# Substitutions in a nanobody against a Paraburkholderia DUF6984 protein

The starting design is a nanobody (VHH) modelled across the strands and adjoining loops of its target, a DUF6984 domain-containing protein from Paraburkholderia. All structures and outcomes here are computed predictions, and none comes from an experiment.

Target sequence: MDRELTDCEKSFIREVAARLDPEDGARLTHDLANAHAEPMLDDGSLILFHIDGYQRPQERGQHTYPYEGTLKDADGAVVDVLLLADPADRLFQLEFLRWGDGPLKKPDWTTLKIVHISDRGKF

Starting design: QLQLVESGGGLVQAGGSMRLSCAASGTIIKYRFGWHRQAPGKQRELVAKILGDSTWYDDSVKGRFTISRDNTKNTVYLQMNSLKVEDTAVYYCAAKNRLSWRPRYWGQGTQVTVSS

Structure prediction before any mutation:
Amino acid sequence: MDRELTDCEKSFIREVAARLDPEDGARLTHDLANAHAEPMLDDGSLILFHIDGYQRPQERGQHTYPYEGTLKDADGAVVDVLLLADPADRLFQLEFLRWGDGPLKKPDWTTLKIVHISDRGKF
Amino acid sequence: QLQLVESGGGLVQAGGSMRLSCAASGTIIKYRFGWHRQAPGKQRELVAKILGDSTWYDDSVKGRFTISRDNTKNTVYLQMNSLKVEDTAVYYCAAKNRLSWRPRYWGQGTQVTVSS
């Protein structure tokens, strides 16, 4: 069964939305207001969002929003916090990429810093 | 399977500079990269990471180390300036794919020794 998003999850997504162009930010804000969370992995490192009344395209083509988080896990390991959109630019997943060994422990959201992922064209 | 090979380590005087290279066996465009180091008796620690043109540095190296990438050479670099004895360690290059269950790729490491 899906759960409500936590205050930290909501706050992070709102911070991303506030930094986007107005049309993209409004869409993300709308999606957040209608979203429920489904944890996909036991360590909580991947969360799938379900948006009320929205049927996702079946095609692959997810992409990150241009803002990420960086924070510390409970043991001080660095964690990247990625927010993903589906091919129709709708809120899709939240992903935690831990640089330390082993599974995600407990992200310390008080250490969160939001970073713009600069797009210099093709990489 | 991405293979990573570090090079460029060696002996350097305190205050000196050194550049490490991490050569990848294939395209690096989709990966995020990190340089880790491990001093004797200590845990491996991330000192710098890069995703696209965005960089992050641990406070212990900020302002002295610079991470960069050259996608055409499939190589990631760590420029280390104003080296201190405390920077002595084996330095490892790591590449992360998306998702925590996917394998992380490591190089074999290259020794950096900073003499006072």
């Amino acid at each position: 069964m899906d759960r409500e998003l936590t205050d930290c999850e909501k706050s992070f997504i709102r911070e991303v939305a506030a930094r986007l162009d107005p049309e993209d930010g409004a869409r993300l804000t709308h999606d957040l207001a209608n979203a429920h969370a489904e944890p996909m992995l036991d360590d909580g490192s991947l969360i799938l969002f379900h948006i009320d009344g929205y049927q996702r395209p079946q095609e692959r083509g997810q992409h990150t929003y241009p803002y990420e988080g960086t924070l510390k896990d409970a043991d001080g390991a660095v964690v990247d916090v990625l927010l993903l959109a589906d091919p129709a630019d709708r809120l899709f997943q939240l992903e935690f990429l831990r640089w330390g060994d082993g599974p995600l422990k407990k992200p310390d959201w008080t250490t969160l810093k939001i970073v713009h992922i600069s797009d210099r064209g093709k990489f | 399977q991405l293979q990573l090979v570090e090079s460029g380590g060696g002996l350097v005087q305190a205050g000196g500079s050194m550049r490490l290279s991490c050569a990848a066996s294939g395209t690096i465009i989709k990966y995020r990269f990190g340089w880790h180091r491990q001093a004797p008796g200590k845990q491996r620690e991330l000192v710098a990471k890069i995703l696209g043109d965005s960089t992050w540095y641990d406070d212990s190296v900020k302002g002295r180390f610079t991470i960069s990438r050259d996608n055409t050479k499939n190589t990631v670099y760590l420029q280390m300036n104003s080296l201190k004895v405390e920077d002595t360690a084996v330095y490892y290059c790591a590449a992360k794919n998306r998702l925590s269950w996917r394998p992380r790729y490591w190089g074999q490491g290259t020794q950096v020794t900073v003499s006072s």

Numbering runs sequentially along each chain and follows no antibody scheme. Binder R32 in CDR1 forms salt bridges with target E68 and D80, while binder K49 in CDR2 pairs with the same D80 and hydrogen-bonds to target T70. Both lie against target W99, as do binder H36, L46, K96 and R104. Elsewhere, CDR2 meets the target stretch from H116 to R120, and CDR3 reaches target L41, S45 and E95. This design is the first running best, and every substitution is in the binder.

## 1. F33L, K96A, W101D

F33L, K96A and W101D together are predicted to be damaging, and the variant has no reliable placement. Alanine is too short to reproduce the lysine's contacts with target L97, R98 and W99, and aspartate puts a charge where tryptophan meets target L41. Either could contribute.

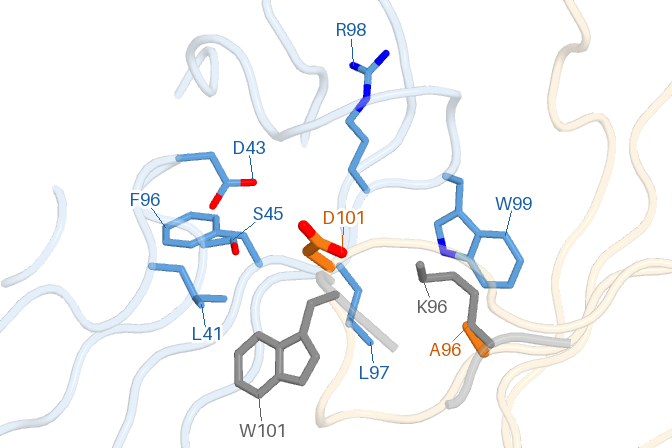
K96A and W101D near target L41, L97 and W99, with old side chains gray, new ones orange and target residues blue. These views use one predicted model apiece and draw its polar contacts as dashes; some don't hold up in repeat predictions, and the text doesn't count them.

## 2. D53E, A94W

Pairing D53E with A94W is predicted to be damaging. Glutamate keeps the charge but loses the salt bridge to target R120 and the hydrogen bond to target S118. The new tryptophan reaches target W99, yet binder H36 and K96 lose contact with that ring, which suggests crowding.

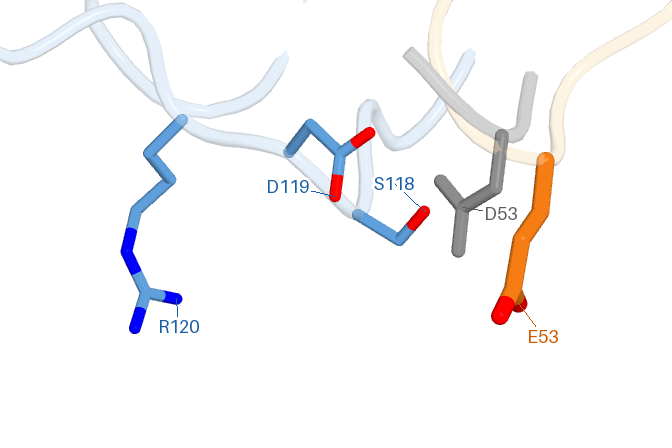
D53E beside target S118, D119 and R120.

## 3. D53Y, W56L

With D53Y and W56L, the predicted effect is strongly damaging. No dependable binding geometry emerges. Tyrosine cannot form the aspartate's salt bridge to target R120, and leucine offers target V78 less surface than tryptophan, so both are plausible causes.

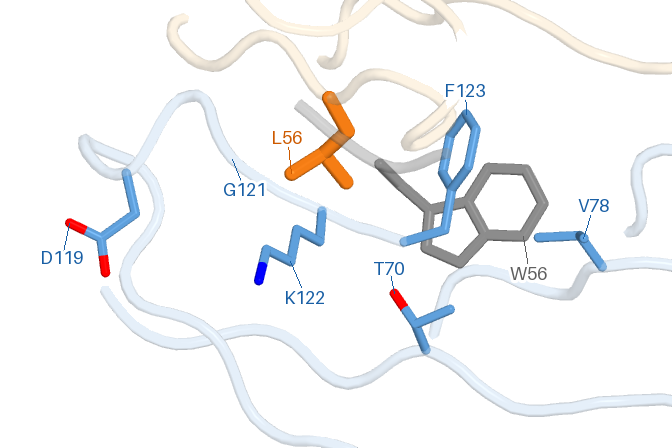
W56L with target T70, V78 and F123.

## 4. R32Y, R98Y, S100R

The combination of R32Y, R98Y and S100R is predicted to be severely damaging, leaving the binder's position uncertain. It removes two arginines that pair with target E68, D80 and E95. An arginine in place of the serine bonded to target S45 apparently does not compensate.

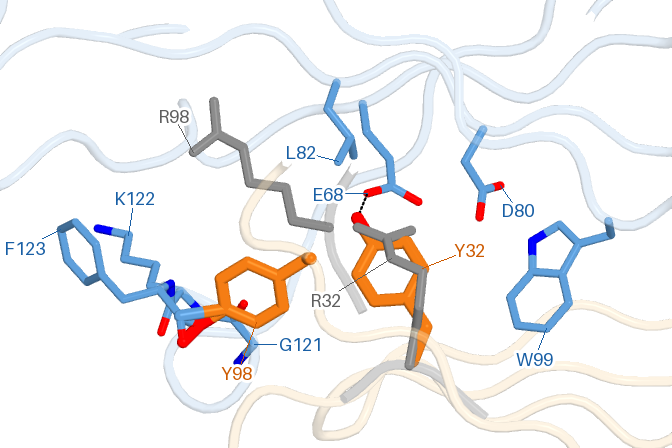
R32Y and R98Y with target E68, D80, L82 and W99.

## 5. L51Y, S100V

L51Y with S100V is predicted to be tolerated, ranking about level with the running best, and is not carried forward. Tyrosine keeps the contact with target I117, adds one with R120 and hydrogen-bonds to the G121 backbone. However, valine gives up the hydrogen bond to target S45, and binder D53 loses its salt bridge. Gains and losses seem to cancel.

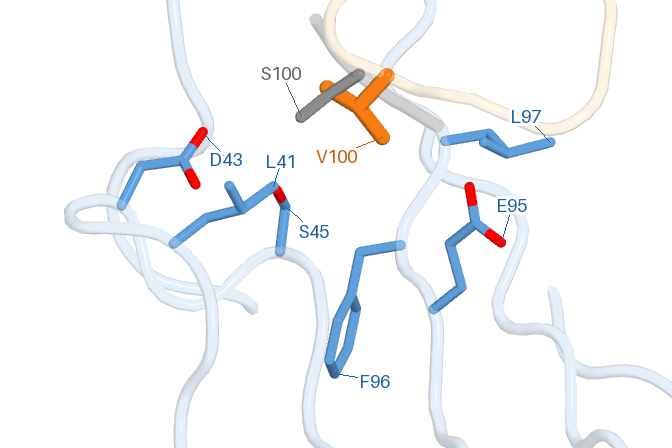
S100V near target L41, S45 and E95.

## 6. R32L, S54R, R104K

Making R32L, S54R and R104K is predicted to be highly damaging, and the complex is poorly defined. Leucine cannot pair with target E68 or D80. The other substitutions may disturb hydrogen bonds to the target backbone, at H116 and S118 and from R98 to G100.

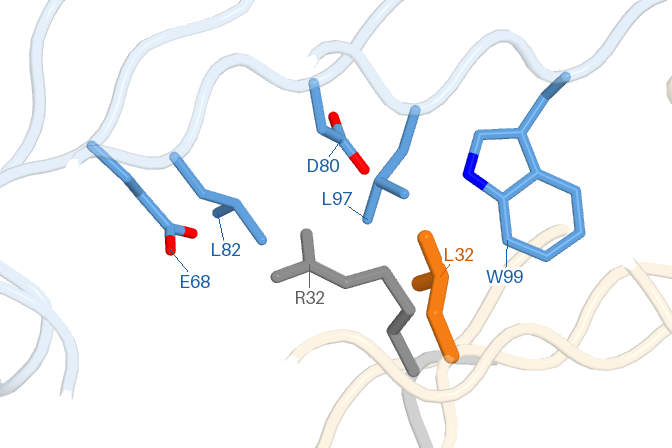
R32L facing target E68, D80 and W99.

## 7. I29N, G34D

For I29N with G34D, the prediction is strongly damaging, with no trustworthy docking. Asparagine is a more polar partner for target F123 than isoleucine. Binder G34 only grazes target W99, and an aspartate there may bury a charge in a tight space.

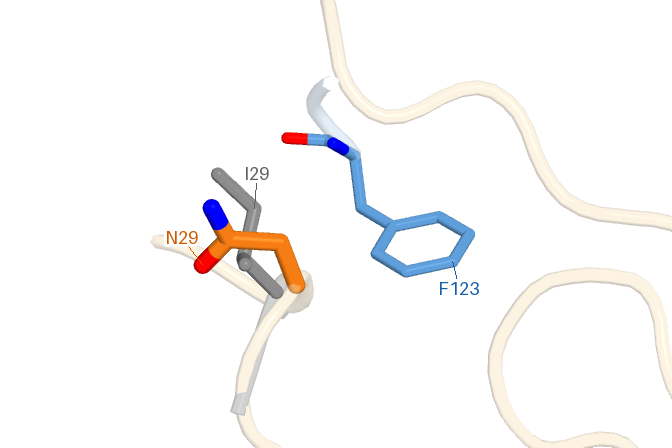
I29N beside target F123, with the variant laid onto the earlier design's pose.

## 8. R32Y, W101V, R104Q

A variant carrying R32Y, W101V and R104Q is predicted to be severely damaging and cannot be placed reliably. Two neutral residues replace the arginines that pair with target E68, D80 and D101, and the side chain facing target L41 shrinks. Lost charge pairing is a likely contributor.

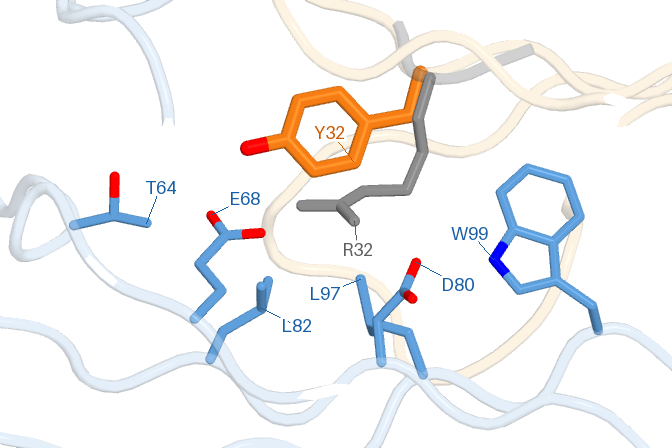
R32Y among target T64, E68, D80 and W99.

## 9. R32Y, L51I, A94F

Together, R32Y, L51I and A94F are predicted to be highly damaging. The binding mode is unresolved. Removing the arginine that serves target E68 and D80 is again a suspect, although phenylalanine could also crowd target W99, as tryptophan appears to in variant 2.

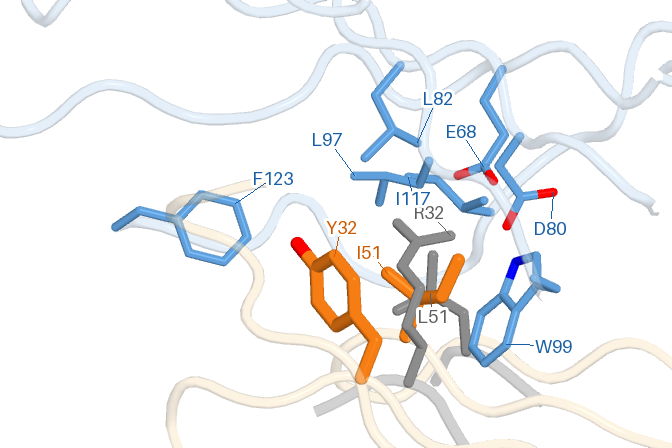
R32Y and L51I with target E68, D80, W99 and I117.

## 10. R32F, S54T

R32F plus S54T is predicted to be strongly damaging and yields no convincing complex. Threonine retains serine's hydroxyl, whereas phenylalanine offers target E68 and D80 neither charge nor hydrogen bonds. That points toward R32F, though it does not clear S54T.

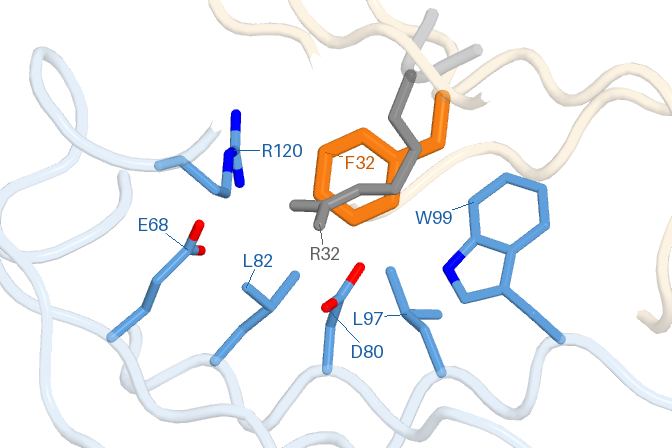
R32F near target E68, D80, L82 and W99.

## 11. G34V, D53W, W101F

Combining G34V, D53W and W101F is predicted to be severely damaging, and the binder's orientation is unclear. Valine adds a branched side chain close to target W99, possibly without room for it, while tryptophan removes the acidic partner of target R120.

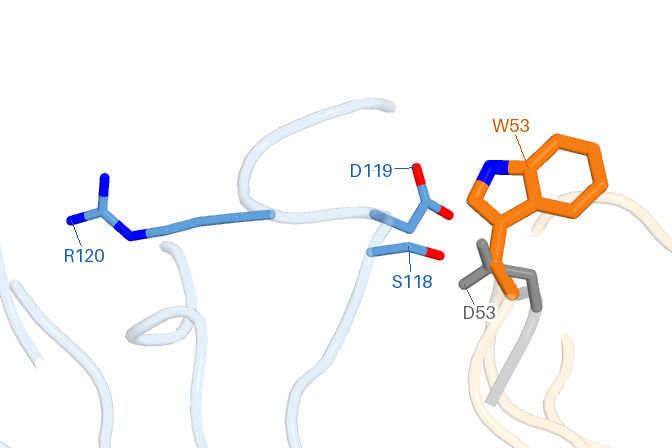
D53W next to target S118, D119 and R120.

## 12. G34M, L51Y, R98H

The predicted effect of G34M, L51Y and R98H is highly damaging, with no settled interface. Since L51Y is tolerated in variant 5, suspicion falls on the others. Methionine may crowd target W99, and histidine, shorter and mostly neutral, is unlikely to keep the salt bridge to target E95.

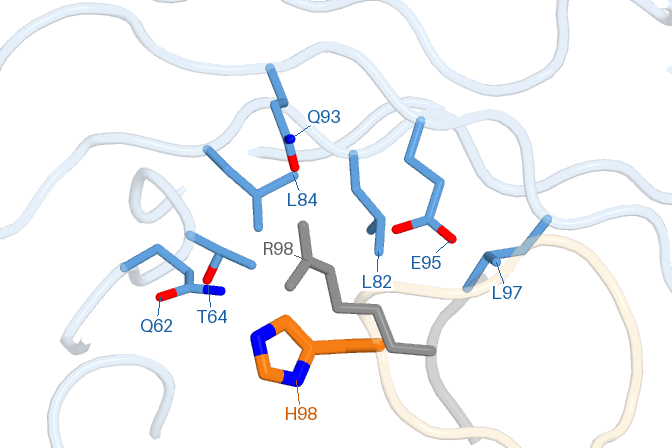
R98H with target L84, Q93 and E95.

## 13. K49L, R98L

K49L and R98L are jointly predicted to be strongly damaging, and no credible placement results. Leucine preserves some hydrocarbon surface but cannot supply the salt bridges to target D80 and E95 or the hydrogen bonds to target T70 and Q93. Nonpolar contact alone seems insufficient at one or both sites.

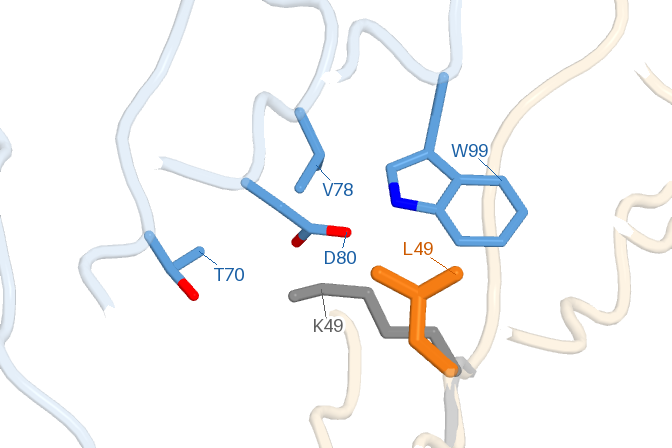
K49L near target T70, V78, D80 and W99, overlaid on the earlier design's pose.

## 14. G52D, K96R, R104W

G52D, K96R and R104W together are predicted to be advantageous, and this variant becomes the running best. The binder shifts on the target. The new aspartate rests against target S118, which binder D53 releases, and the new arginine retains only the contact with target L97.

Tryptophan lies against target W99 but gives up the old backbone hydrogen bonds and the salt bridge to target D101. Aromatic contact may suit this loop, but with so many interactions lost, the contacts do not fully explain the gain.

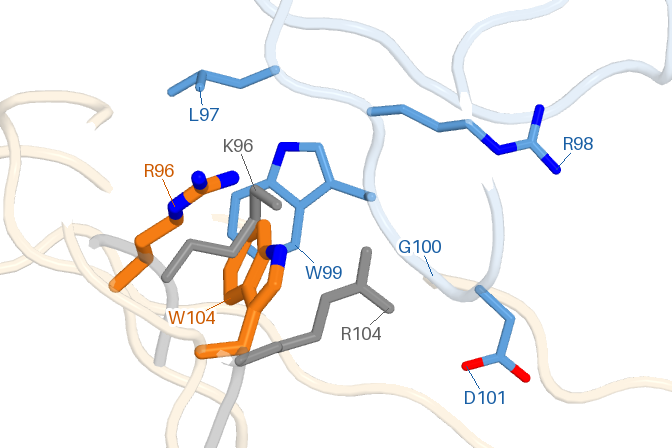
R104W and K96R along target residues L97 to D101.

## 15. R96S, W104Y

Adding R96S and W104Y is predicted to be advantageous, and both pass into the running best. Serine only brushes target L97, while tyrosine spreads over target L97, R98 and W99 and hydrogen-bonds to the backbone of the latter two. Binder R32, L99 and W101 gain contacts with target L82, H63 and L46, respectively. The smaller residue at binder position 96 may let CDR3 settle more closely.

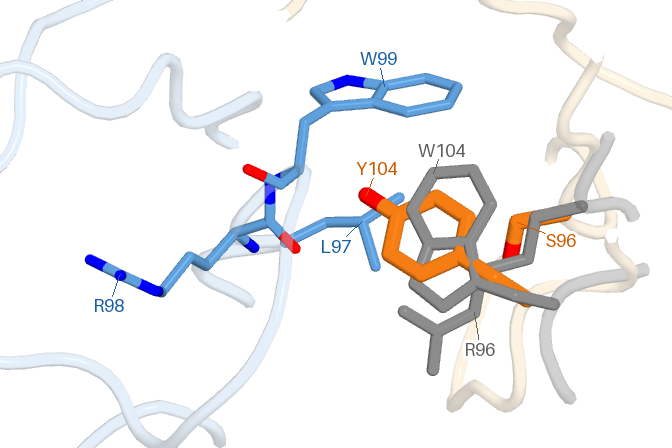
W104Y and R96S beside target L97, R98 and W99.

## 16. R98P, Y104L

R98P with Y104L is predicted to be severely damaging, leaving the complex ill defined. Binder R98 makes only glancing contacts in the running best, so any harm from proline may come through the shape of CDR3. Leucine lacks the ring and hydroxyl that tyrosine presents to target L97 through W99.

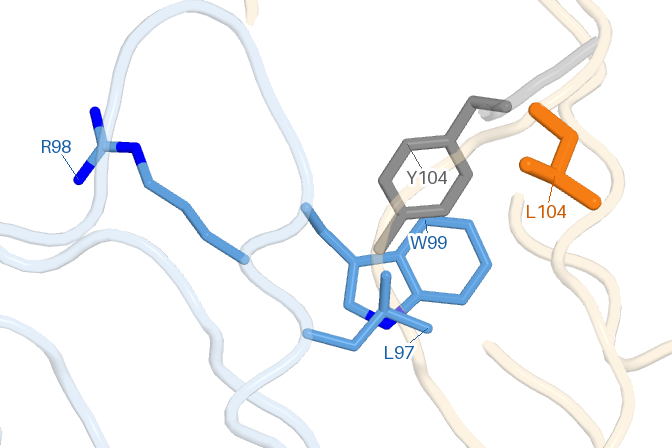
Y104L with target L97, R98 and W99, superimposed on the earlier design's pose.

## 17. R32K, Y104F

The pair R32K and Y104F is predicted to be highly damaging, with no reliable docking. Lysine keeps the charge but lacks arginine's broad guanidinium group, which may be needed to span target E68 and D80. Phenylalanine keeps the ring but has no side-chain donor for the target backbone. Either conservative change could be responsible.

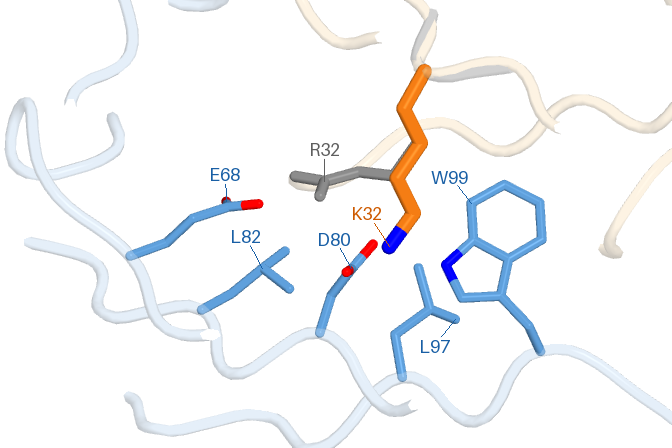
R32K facing target E68 and D80, laid onto the earlier design's pose.

## 18. I29S, D52N, W56Q

Introducing I29S, D52N and W56Q is predicted to be strongly damaging, and the binder finds no clear position. Binder I29 has no consistent target contact by now, and asparagine could in principle keep the hydrogen bond to target S118. Losing the tryptophan over target V78 is therefore a plausible cause, though untested alone.

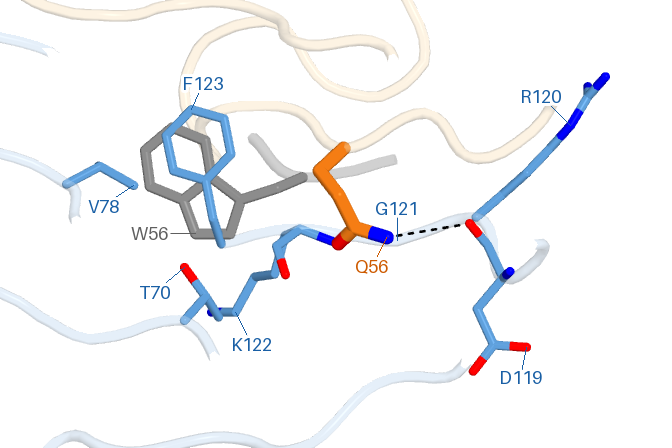
W56Q with target T70, V78 and residues D119 to F123.

## 19. S54A, Y104W

S54A and Y104W are predicted to be advantageous and are carried forward. Tryptophan covers target L97, R98 and W99 and extends to D101, keeping the hydrogen bond to the R98 backbone but losing that to W99. Alanine only skims target V115 through I117. Binder D52, S100 and W106 gain packing against target S118, L97 and G100, respectively. The broader ring may help, but its effect cannot be separated from that of S54A.

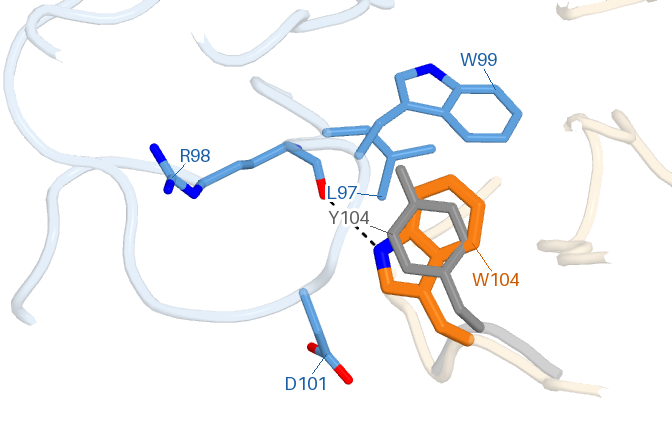
Y104W against target L97, R98, W99 and D101.

## The resulting design

Variant 19 is the best overall. It differs from the start by G52D, S54A, K96S and R104W, ranks far above it in the predictions, and has a confidently modelled interface.

Final design: QLQLVESGGGLVQAGGSMRLSCAASGTIIKYRFGWHRQAPGKQRELVAKILDDATWYDDSVKGRFTISRDNTKNTVYLQMNSLKVEDTAVYYCAASNRLSWRPWYWGQGTQVTVSS

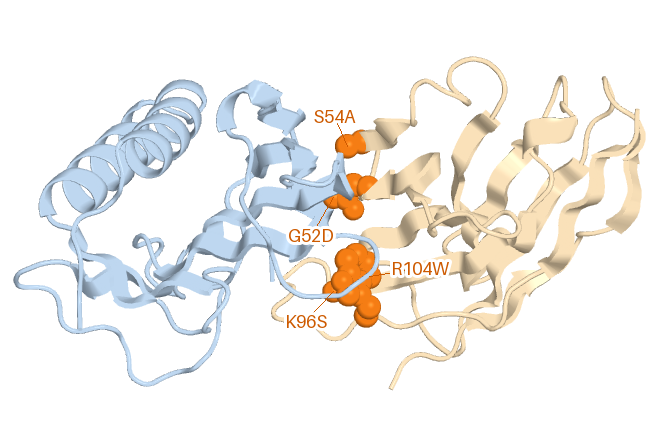
The whole final complex, with the target pale blue, the binder pale orange and side chains that differ from the start as orange spheres.

## What this target wants from a binder

The predictions favor positive side chains over the target's acidic strands: arginine at binder position 32 for E68 and D80, and lysine at binder position 49 for D80 and T70. Together with binder H36, L46 and W104, these also surround target W99. Nonpolar side chains complete the patch, with binder L46 and W56 over target V78 and binder L51 against target I117.

Along target L97 to D101, the favored arrangement is a hydrogen-bonding aromatic at binder position 104, tryptophan or tyrosine, alongside a small serine at 96. The best design also sets binder D52 against target S118 and hydrogen-bonds to target E95 through binder S100 and the W101 backbone.

The predictions argue against replacing binder R32, even with lysine, against giving up K49 or W56, and against adding bulk at binder G34 or A94 near target W99. Every variant changes several residues at once, so these preferences are inferences from combinations.